# Design review: an antibody Fv against an Omp19 domain protein

The binder covers a patch of loops and strands where charged side chains lie among exposed aliphatic ones. This surface belongs to an alkaline proteinase inhibitor/outer membrane lipoprotein Omp19 domain-containing protein from Alphaproteobacteria. Every structure and binding effect described here is computed, not measured.

Target: MKWAAVMAVAMAISSAASGQTLKLMDLVDPAMLKDIYGAWELQDAKGRKRCRVVLKSESTIGGSQIDVAKDCARTFPVMDEIAAWRLYEGWTIGFADATRKLRIRFSTPDNRYVAEPETDGIFTIVKK

Starting design: VH: EVKLEESGGGLVQPGRSMKLSCVASGFDFSDHSINWVRQSPEKGLEWIAQILSKDMGYETYYSDSVKGRFTISRDDSKSSVYLQMKNLRSEDMGIYYCTWEGVKSENWGQGTSVTVSS VL: DVVMTQTPLSLPVSLGDQASISCRSSQSFPNKYDLVLLHWYLQKPGQSPKLLIHRVSNRASGVPDRFSGSGSGTDFTLKISRVEAEDLGVYFCSQAVTLPFTFGGGTKLELK

Backbone model:
Amino acid sequence: MKWAAVMAVAMAISSAASGQTLKLMDLVDPAMLKDIYGAWELQDAKGRKRCRVVLKSESTIGGSQIDVAKDCARTFPVMDEIAAWRLYEGWTIGFADATRKLRIRFSTPDNRYVAEPETDGIFTIVKK
Amino acid sequence: EVKLEESGGGLVQPGRSMKLSCVASGFDFSDHSINWVRQSPEKGLEWIAQILSKDMGYETYYSDSVKGRFTISRDDSKSSVYLQMKNLRSEDMGIYYCTWEGVKSENWGQGTSVTVSS
Amino acid sequence: DVVMTQTPLSLPVSLGDQASISCRSSQSFPNKYDLVLLHWYLQKPGQSPKLLIHRVSNRASGVPDRFSGSGSGTDFTLKISRVEAEDLGVYFCSQAVTLPFTFGGGTKLELK
Repeated sequence: MKWAAVMAVAMAISSAASGQTLKLMDLVDPAMLKDIYGAWELQDAKGRKRCRVVLKSESTIGGSQIDVAKDCARTFPVMDEIAAWRLYEGWTIGFADATRKLRIRFSTPDNRYVAEPETDGIFTIVKK
Repeated sequence: EVKLEESGGGLVQPGRSMKLSCVASGFDFSDHSINWVRQSPEKGLEWIAQILSKDMGYETYYSDSVKGRFTISRDDSKSSVYLQMKNLRSEDMGIYYCTWEGVKSENWGQGTSVTVSS
Repeated sequence: DVVMTQTPLSLPVSLGDQASISCRSSQSFPNKYDLVLLHWYLQKPGQSPKLLIHRVSNRASGVPDRFSGSGSGTDFTLKISRVEAEDLGVYFCSQAVTLPFTFGGGTKLELK
């Protein structure tokens, strides 16, 4: 958690431009990636709608495997289409669909991941 | 309406090079992956290559049969995708299509014919 | 590579018949997300393939409801409830789940 926060600040200073050409994060220390892998919760702005995902290390076309909870699409319909996740410079987490189109990105300007665009009301993703 | 138009095919001798082009309109080209697929009587439909969008890093993927010989590229400012084919073989003969795909839709161009003959 | 095997290779029919075309993959596709990129195409003479069914069972825009797709695991089926003249041509299945993306060998739907 503290390493991720420090790296997030450093990556924000490196200015991976939001909404422009995203650059995949180069190889990082595996210990730092350990804080990214695992269970996360998508939430709307008020925290009333929630669902869980698991960010996995195993490869798939378009990035790394993501497990989306079976009921997640009822809460956030776009999640029915998400098939992979990837990490970009600036600690941006991207969710891609099965045709390898980037659908949602989560940036961390203030030590929390905020969605851009805000699709189906998804506002943030929180590590569990 | 979505339109894909291939060009640049024709007759080529074995071992030579050829560059195919595909011009797209009617959708947000820069947001989508683009593929090349070829069709021949002997091998049917074969996926050849894919290039991802800008936001996906312009990553490329190739079938083993063309890896190292073919290069896919795109120019989003021209809404165009290209296939540079080097060291062509008789088994590369066929109709080459570019395709656009989304989760719920997919469009193919009309195709451009590549004949590899001495 | 995932091999997509279609049967039959040729399907002679009379107009109004039901038709059923099978596509079998050499590897199972997990269905944990309902995102099995298994598609069906129709290619009419002199034309490029056109998408008919995407993700196993979803009809593409403008495709009549006499077409239906189903299946899971390794076994997938395209059905036409009442064949019309415009349905004649070659049908292909494809998978875009794993690299390389692969196509079936085709099934020719033709008049008896």

HC and LC mark the binder's heavy and light chains, each numbered sequentially. Every variant is built on and compared with the template, the best design so far.

## HC E59L / LC L37Y

Note: HC E59L / LC L37Y is expected to weaken the complex greatly. In the template, HC Glu59 in CDR-H2 forms a salt bridge with target Arg86, and LC Leu37 in CDR-L1 rests against target Ala98. The variant cannot be placed reliably. Leucine cannot keep the charge pair and tyrosine may crowd the alanine, so either edit could be responsible.

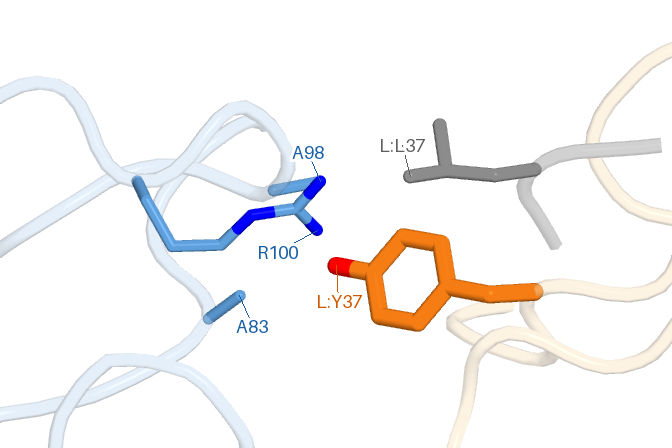
LC L37Y near target Ala83, Ala98 and Arg100, with the old side chain gray, the new one orange and target residues blue. Dashes in these pictures mark polar contacts in a single prediction; the text counts only contacts that most of the models share.

## HC S33D/D55N

Bottom line on HC S33D/D55N: much poorer predicted binding. HC Ser33 in CDR-H1 hydrogen-bonds to the backbone of target Thr99. HC Asp55 in CDR-H2 pairs with target Arg105, touches Leu102 and bonds through its backbone to Tyr88. No dependable pose emerges, but asparagine gives up the salt bridge, and aspartate may suit the backbone contact poorly.

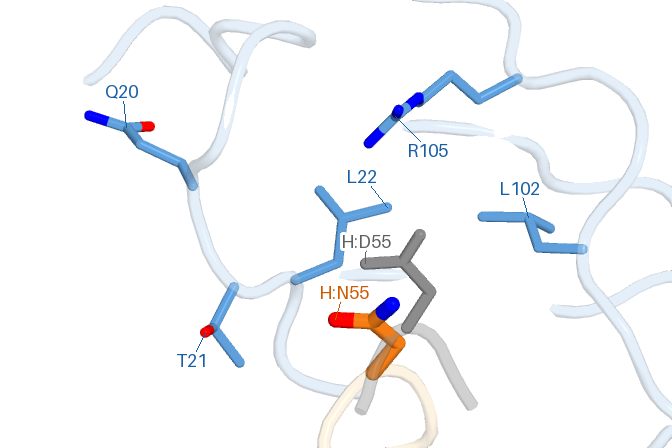
HC D55N near target Thr21, Leu102 and Arg105.

## HC K54E/G102A

With HC K54E/G102A, predicted affinity worsens sharply. HC Lys54 in CDR-H2 lies against target Thr21, while HC Gly102 in CDR-H3 grazes target Thr99. The variant's placement is uncertain, and the charge reversal cannot be separated from the added methyl group.

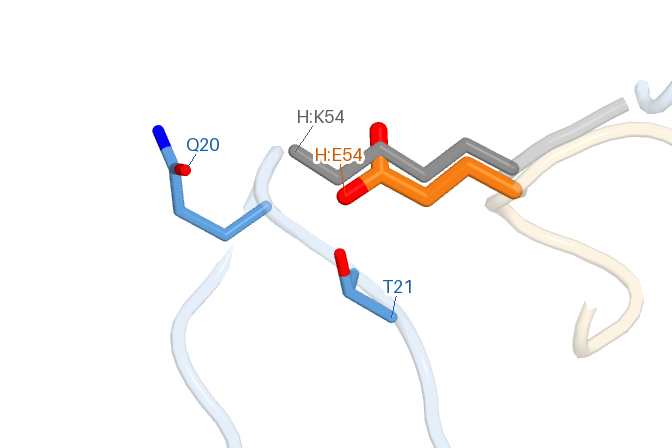
HC K54E, overlaid on the template's pose, near target Gln20 and Thr21.

## HC M56W

In terms of predicted binding, HC M56W is a step backward from the template. HC Met56 in CDR-H2 nestles among target Gly62, Arg86, Ala96, Arg100 and Leu102, its backbone bonding to Arg86. Tryptophan yields no trustworthy pose. Its rigid rings probably fit this pocket less well than flexible methionine.

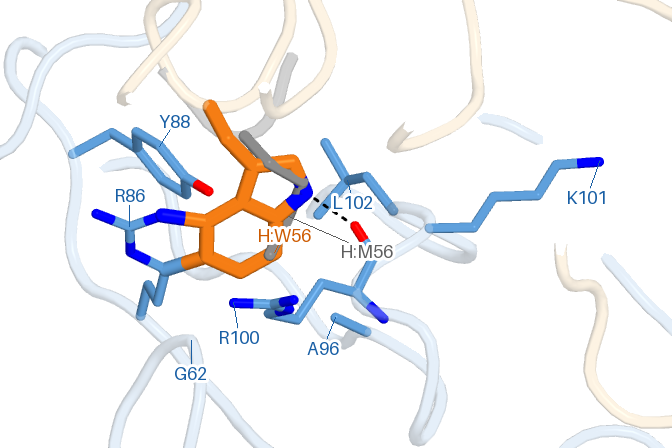
HC M56W among target Gly62, Arg86, Ala96, Arg100 and Leu102.

## HC K104H / LC L99R

The HC K104H / LC L99R variant is predicted to be far less able to bind. HC Lys104 in CDR-H3 only skims target Glu81, whereas LC Leu99 in CDR-L3 sits against target Ile61. The new contacts are unresolved. Putting a charge against isoleucine is a plausible cost, as is losing one near glutamate.

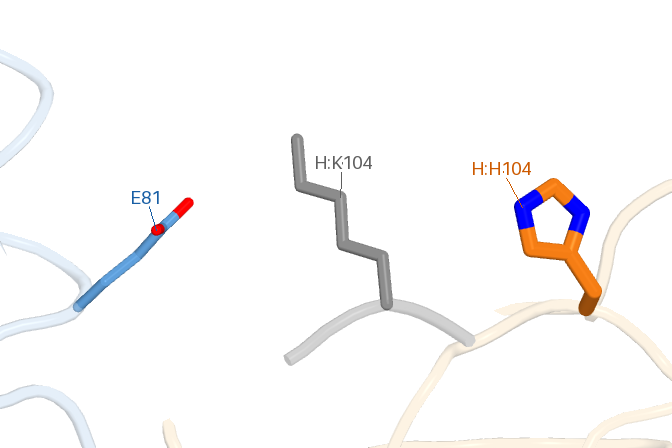
HC K104H, overlaid on the template's pose, near target Glu81.

## LC A96G

With LC A96G, binding is expected to stay about level with the template. Alanine and glycine at this CDR-L3 position both make only marginal contact with target Arg100, suggesting that the methyl group contributes little. The edit is not kept.

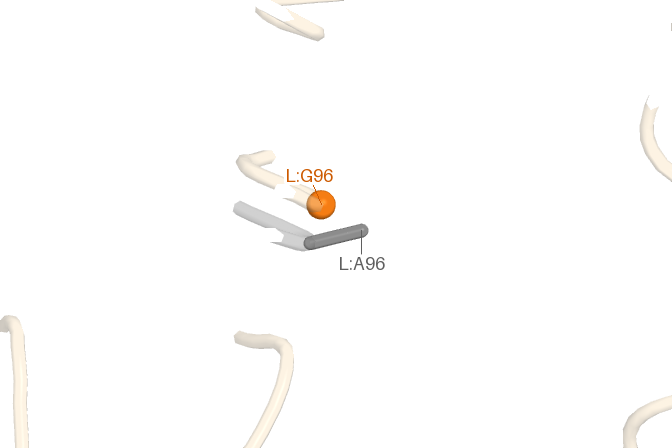
LC A96G, with no target residue close enough to draw.

## HC S33R

Note: HC S33R is expected to weaken the complex severely. The small hydroxyl that bonds to the backbone of target Thr99 gives way to a long, charged side chain, and no reliable pose results. Arginine probably cannot make that close approach.

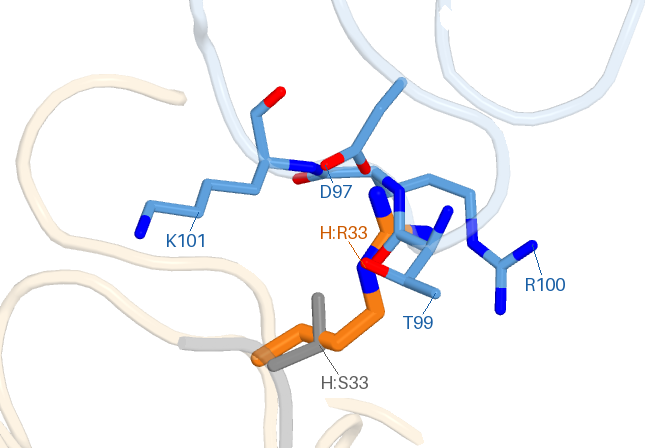
HC S33R, overlaid on the template's pose, near target Asp97, Thr99, Arg100 and Lys101.

## HC M56R/G102Q

Bottom line on HC M56R/G102Q: far poorer modelled binding. Arginine would bring positive charge into the methionine pocket beside target Arg86 and Arg100, while glutamine adds bulk near target Thr99. Repulsion is plausible, but the pose is uncertain and neither edit is isolated.

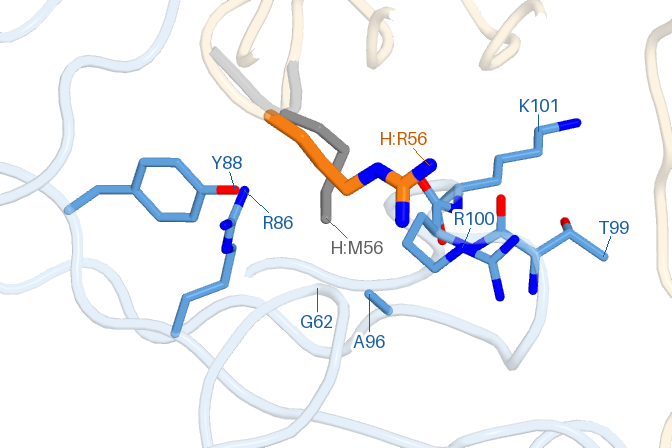
HC M56R, overlaid on the template's pose, near target Arg86, Ala96 and Arg100.

## HC H32I/D55W

For HC H32I/D55W, computed affinity falls steeply. HC His32 in CDR-H1 leans on target Lys101, and HC Asp55 offers its charge to target Arg105. The variant has no settled pose. Two hydrophobic replacements may be a poor match for these basic neighbours.

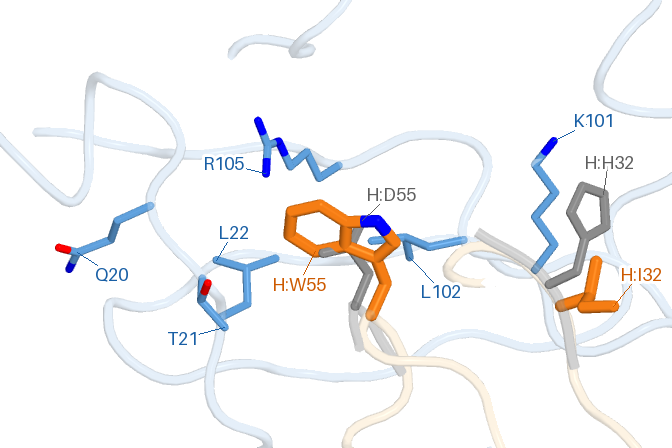
HC H32I/D55W near target Thr21, Lys101, Leu102 and Arg105.

## HC D31Q/M56K

In predicted binding, HC D31Q/M56K is a large step backward. HC Asp31 in CDR-H1 hardly reaches target Lys101, while HC Met56 fills its arginine-flanked pocket. The new contacts are unknown, but the result fits a pocket that disfavors positive charge. Losing the aspartate may also matter.

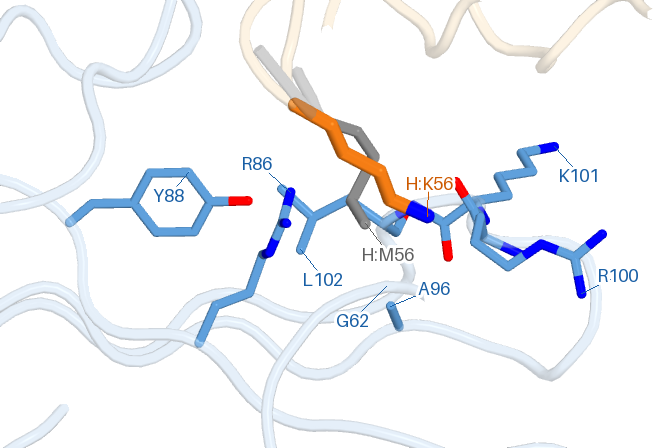
HC M56K, overlaid on the template's pose, near target Arg86, Arg100 and Leu102.

## HC E59G / LC F101W

The HC E59G / LC F101W variant is predicted to leave the binder much less able to bind. Glycine removes the salt bridge to target Arg86, and tryptophan enlarges the CDR-L3 ring that meets target Ile61. Placement is again unreliable. Both variants lacking HC Glu59 fare badly, though each carries a second edit.

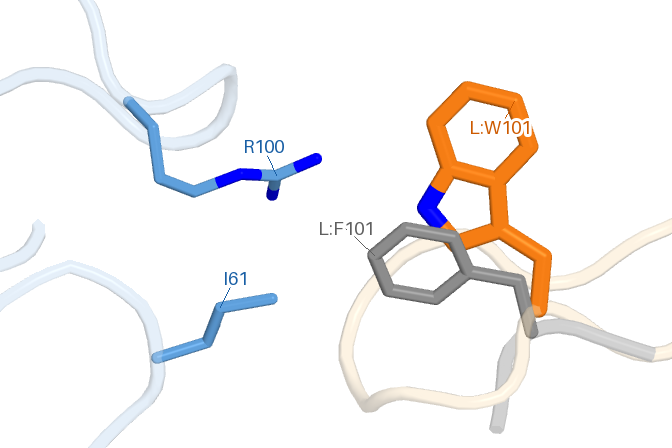
LC F101W, overlaid on the template's pose, near target Ile61 and Arg100.

## LC K32R/D34S

Once LC K32R/D34S is introduced, binding is expected to increase. In CDR-L1, LC Lys32 pairs with target Asp67 but also sits near the like charge of Lys56, and LC Asp34 has no stable contact. LC Arg32 instead lies against target Val68 and hydrogen-bonds to the backbones of Met79, Asp80 and Ile82. LC Ser34 touches target Asp80 and bonds to its backbone.

Arginine can donate several hydrogen bonds at once, and neutral serine probably approaches an acidic stretch more easily than aspartate. Their separate contributions are unknown. Both edits enter the template.

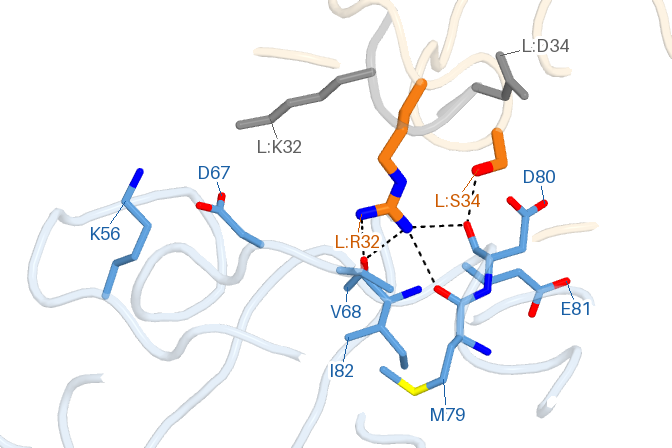
LC K32R/D34S near target Lys56, Asp67, Val68, Met79, Asp80 and Ile82.

## HC G102D

Note: HC G102D is expected to strengthen the complex. Aspartate, like glycine, only grazes target Thr99, so the contacts do not explain the gain. The position evidently accepts a side chain, which cautions against blaming it for the earlier paired losses with alanine and glutamine. The edit is carried forward.

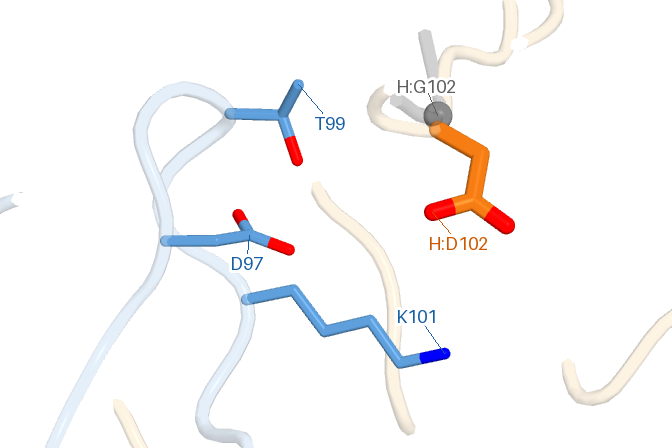
HC G102D near target Asp97, Thr99 and Lys101.

## HC D31E/S33D

Bottom line on HC D31E/S33D: much weaker predicted binding. The first edit preserves the charge near target Lys101, while the second replaces the hydroxyl bonded to target Thr99. No pose is dependable, but every variant replacing HC Ser33 has fared badly, making that edit the likelier cause.

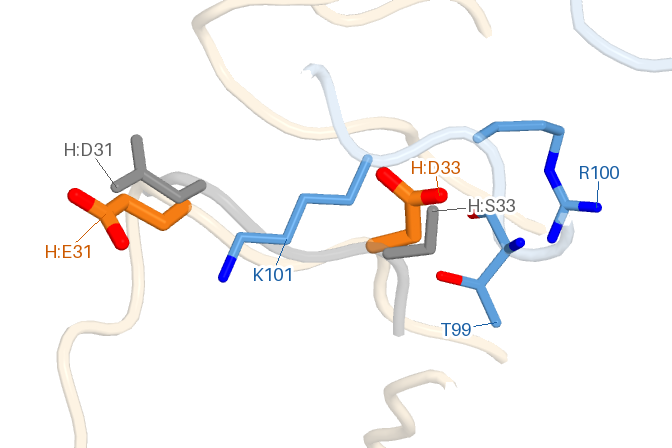
HC D31E/S33D near target Thr99, Arg100 and Lys101.

## HC L52G / LC L99M

With HC L52G / LC L99M, predicted affinity worsens. LC Met99 keeps leucine's contact with target Ile61. In CDR-H2, however, HC Gly52 loses the packing against target Arg100, and the bond from HC Ser33 to target Thr99 also disappears. A side chain at HC 52 may help seat this target loop, although the edits are not tested apart.

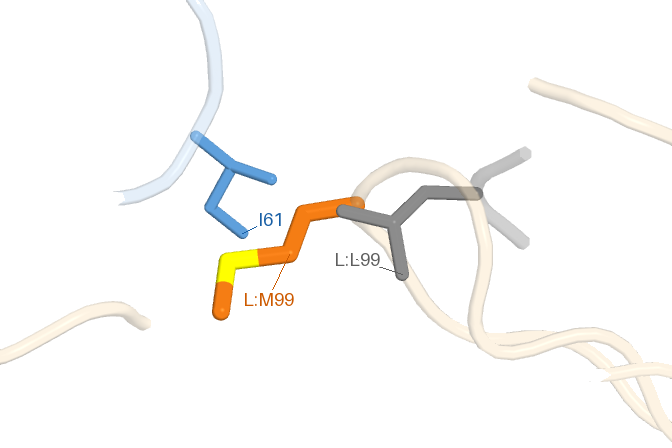
LC L99M beside target Ile61.

## HC L52T/G57D

In terms of predicted binding, HC L52T/G57D improves on the template. HC Thr52 retains the packing against target Arg100, so a smaller side chain appears sufficient. Also in CDR-H2, HC Gly57 only brushes target Arg86, whereas Asp57 rests against target Leu24. Elsewhere, framework HC Tyr61 regains its starting contact with target Ile61, and LC Leu35 adds one with target Ile82. The gain may reflect this broader fit, and both edits are kept.

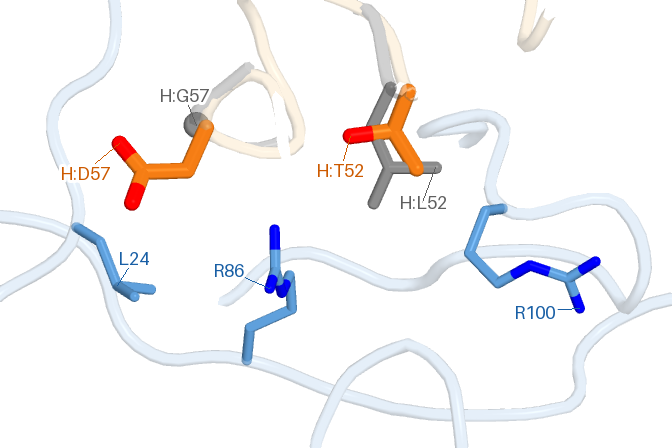
HC L52T/G57D near target Leu24, Arg86 and Arg100.

## HC L52T/G57D/G102D with LC K32R/D34S

The best design combines these five edits. It is predicted to bind far better than the start, and its interface is modelled with confidence.

Final design: VH: EVKLEESGGGLVQPGRSMKLSCVASGFDFSDHSINWVRQSPEKGLEWIAQITSKDMDYETYYSDSVKGRFTISRDDSKSSVYLQMKNLRSEDMGIYYCTWEDVKSENWGQGTSVTVSS VL: DVVMTQTPLSLPVSLGDQASISCRSSQSFPNRYSLVLLHWYLQKPGQSPKLLIHRVSNRASGVPDRFSGSGSGTDFTLKISRVEAEDLGVYFCSQAVTLPFTFGGGTKLELK

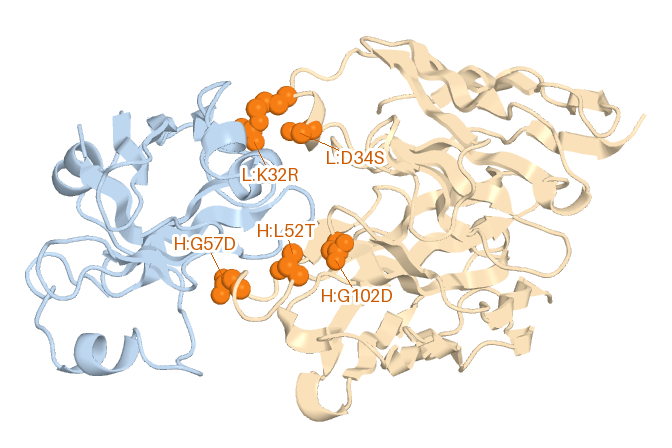
The final complex, with the target pale blue, the binder pale orange and the edited side chains as orange spheres.

## What this target wants

The predictions favor a heavy chain fitted closely around target Thr99 to Leu102. That means a small hydrogen-bonding serine at HC 33, a flexible, uncharged methionine at HC 56, and a side chain such as threonine at HC 52. With support only from paired edits, they also favor keeping HC Glu59 opposite target Arg86, HC Asp55 beside target Leu102, and hydrophobic LC Leu99 and Phe101 on target Ile61.

The predicted gains come from hydrogen-bond donors at LC 32 and 34 facing the backbone of target Met79 to Ile82, aspartate at HC 102, and HC Thr52 together with Asp57. The changes to avoid are charged replacements at HC 33, bulky or positive ones at HC 56, and probably removal of the HC 52 side chain or the HC 59 charge.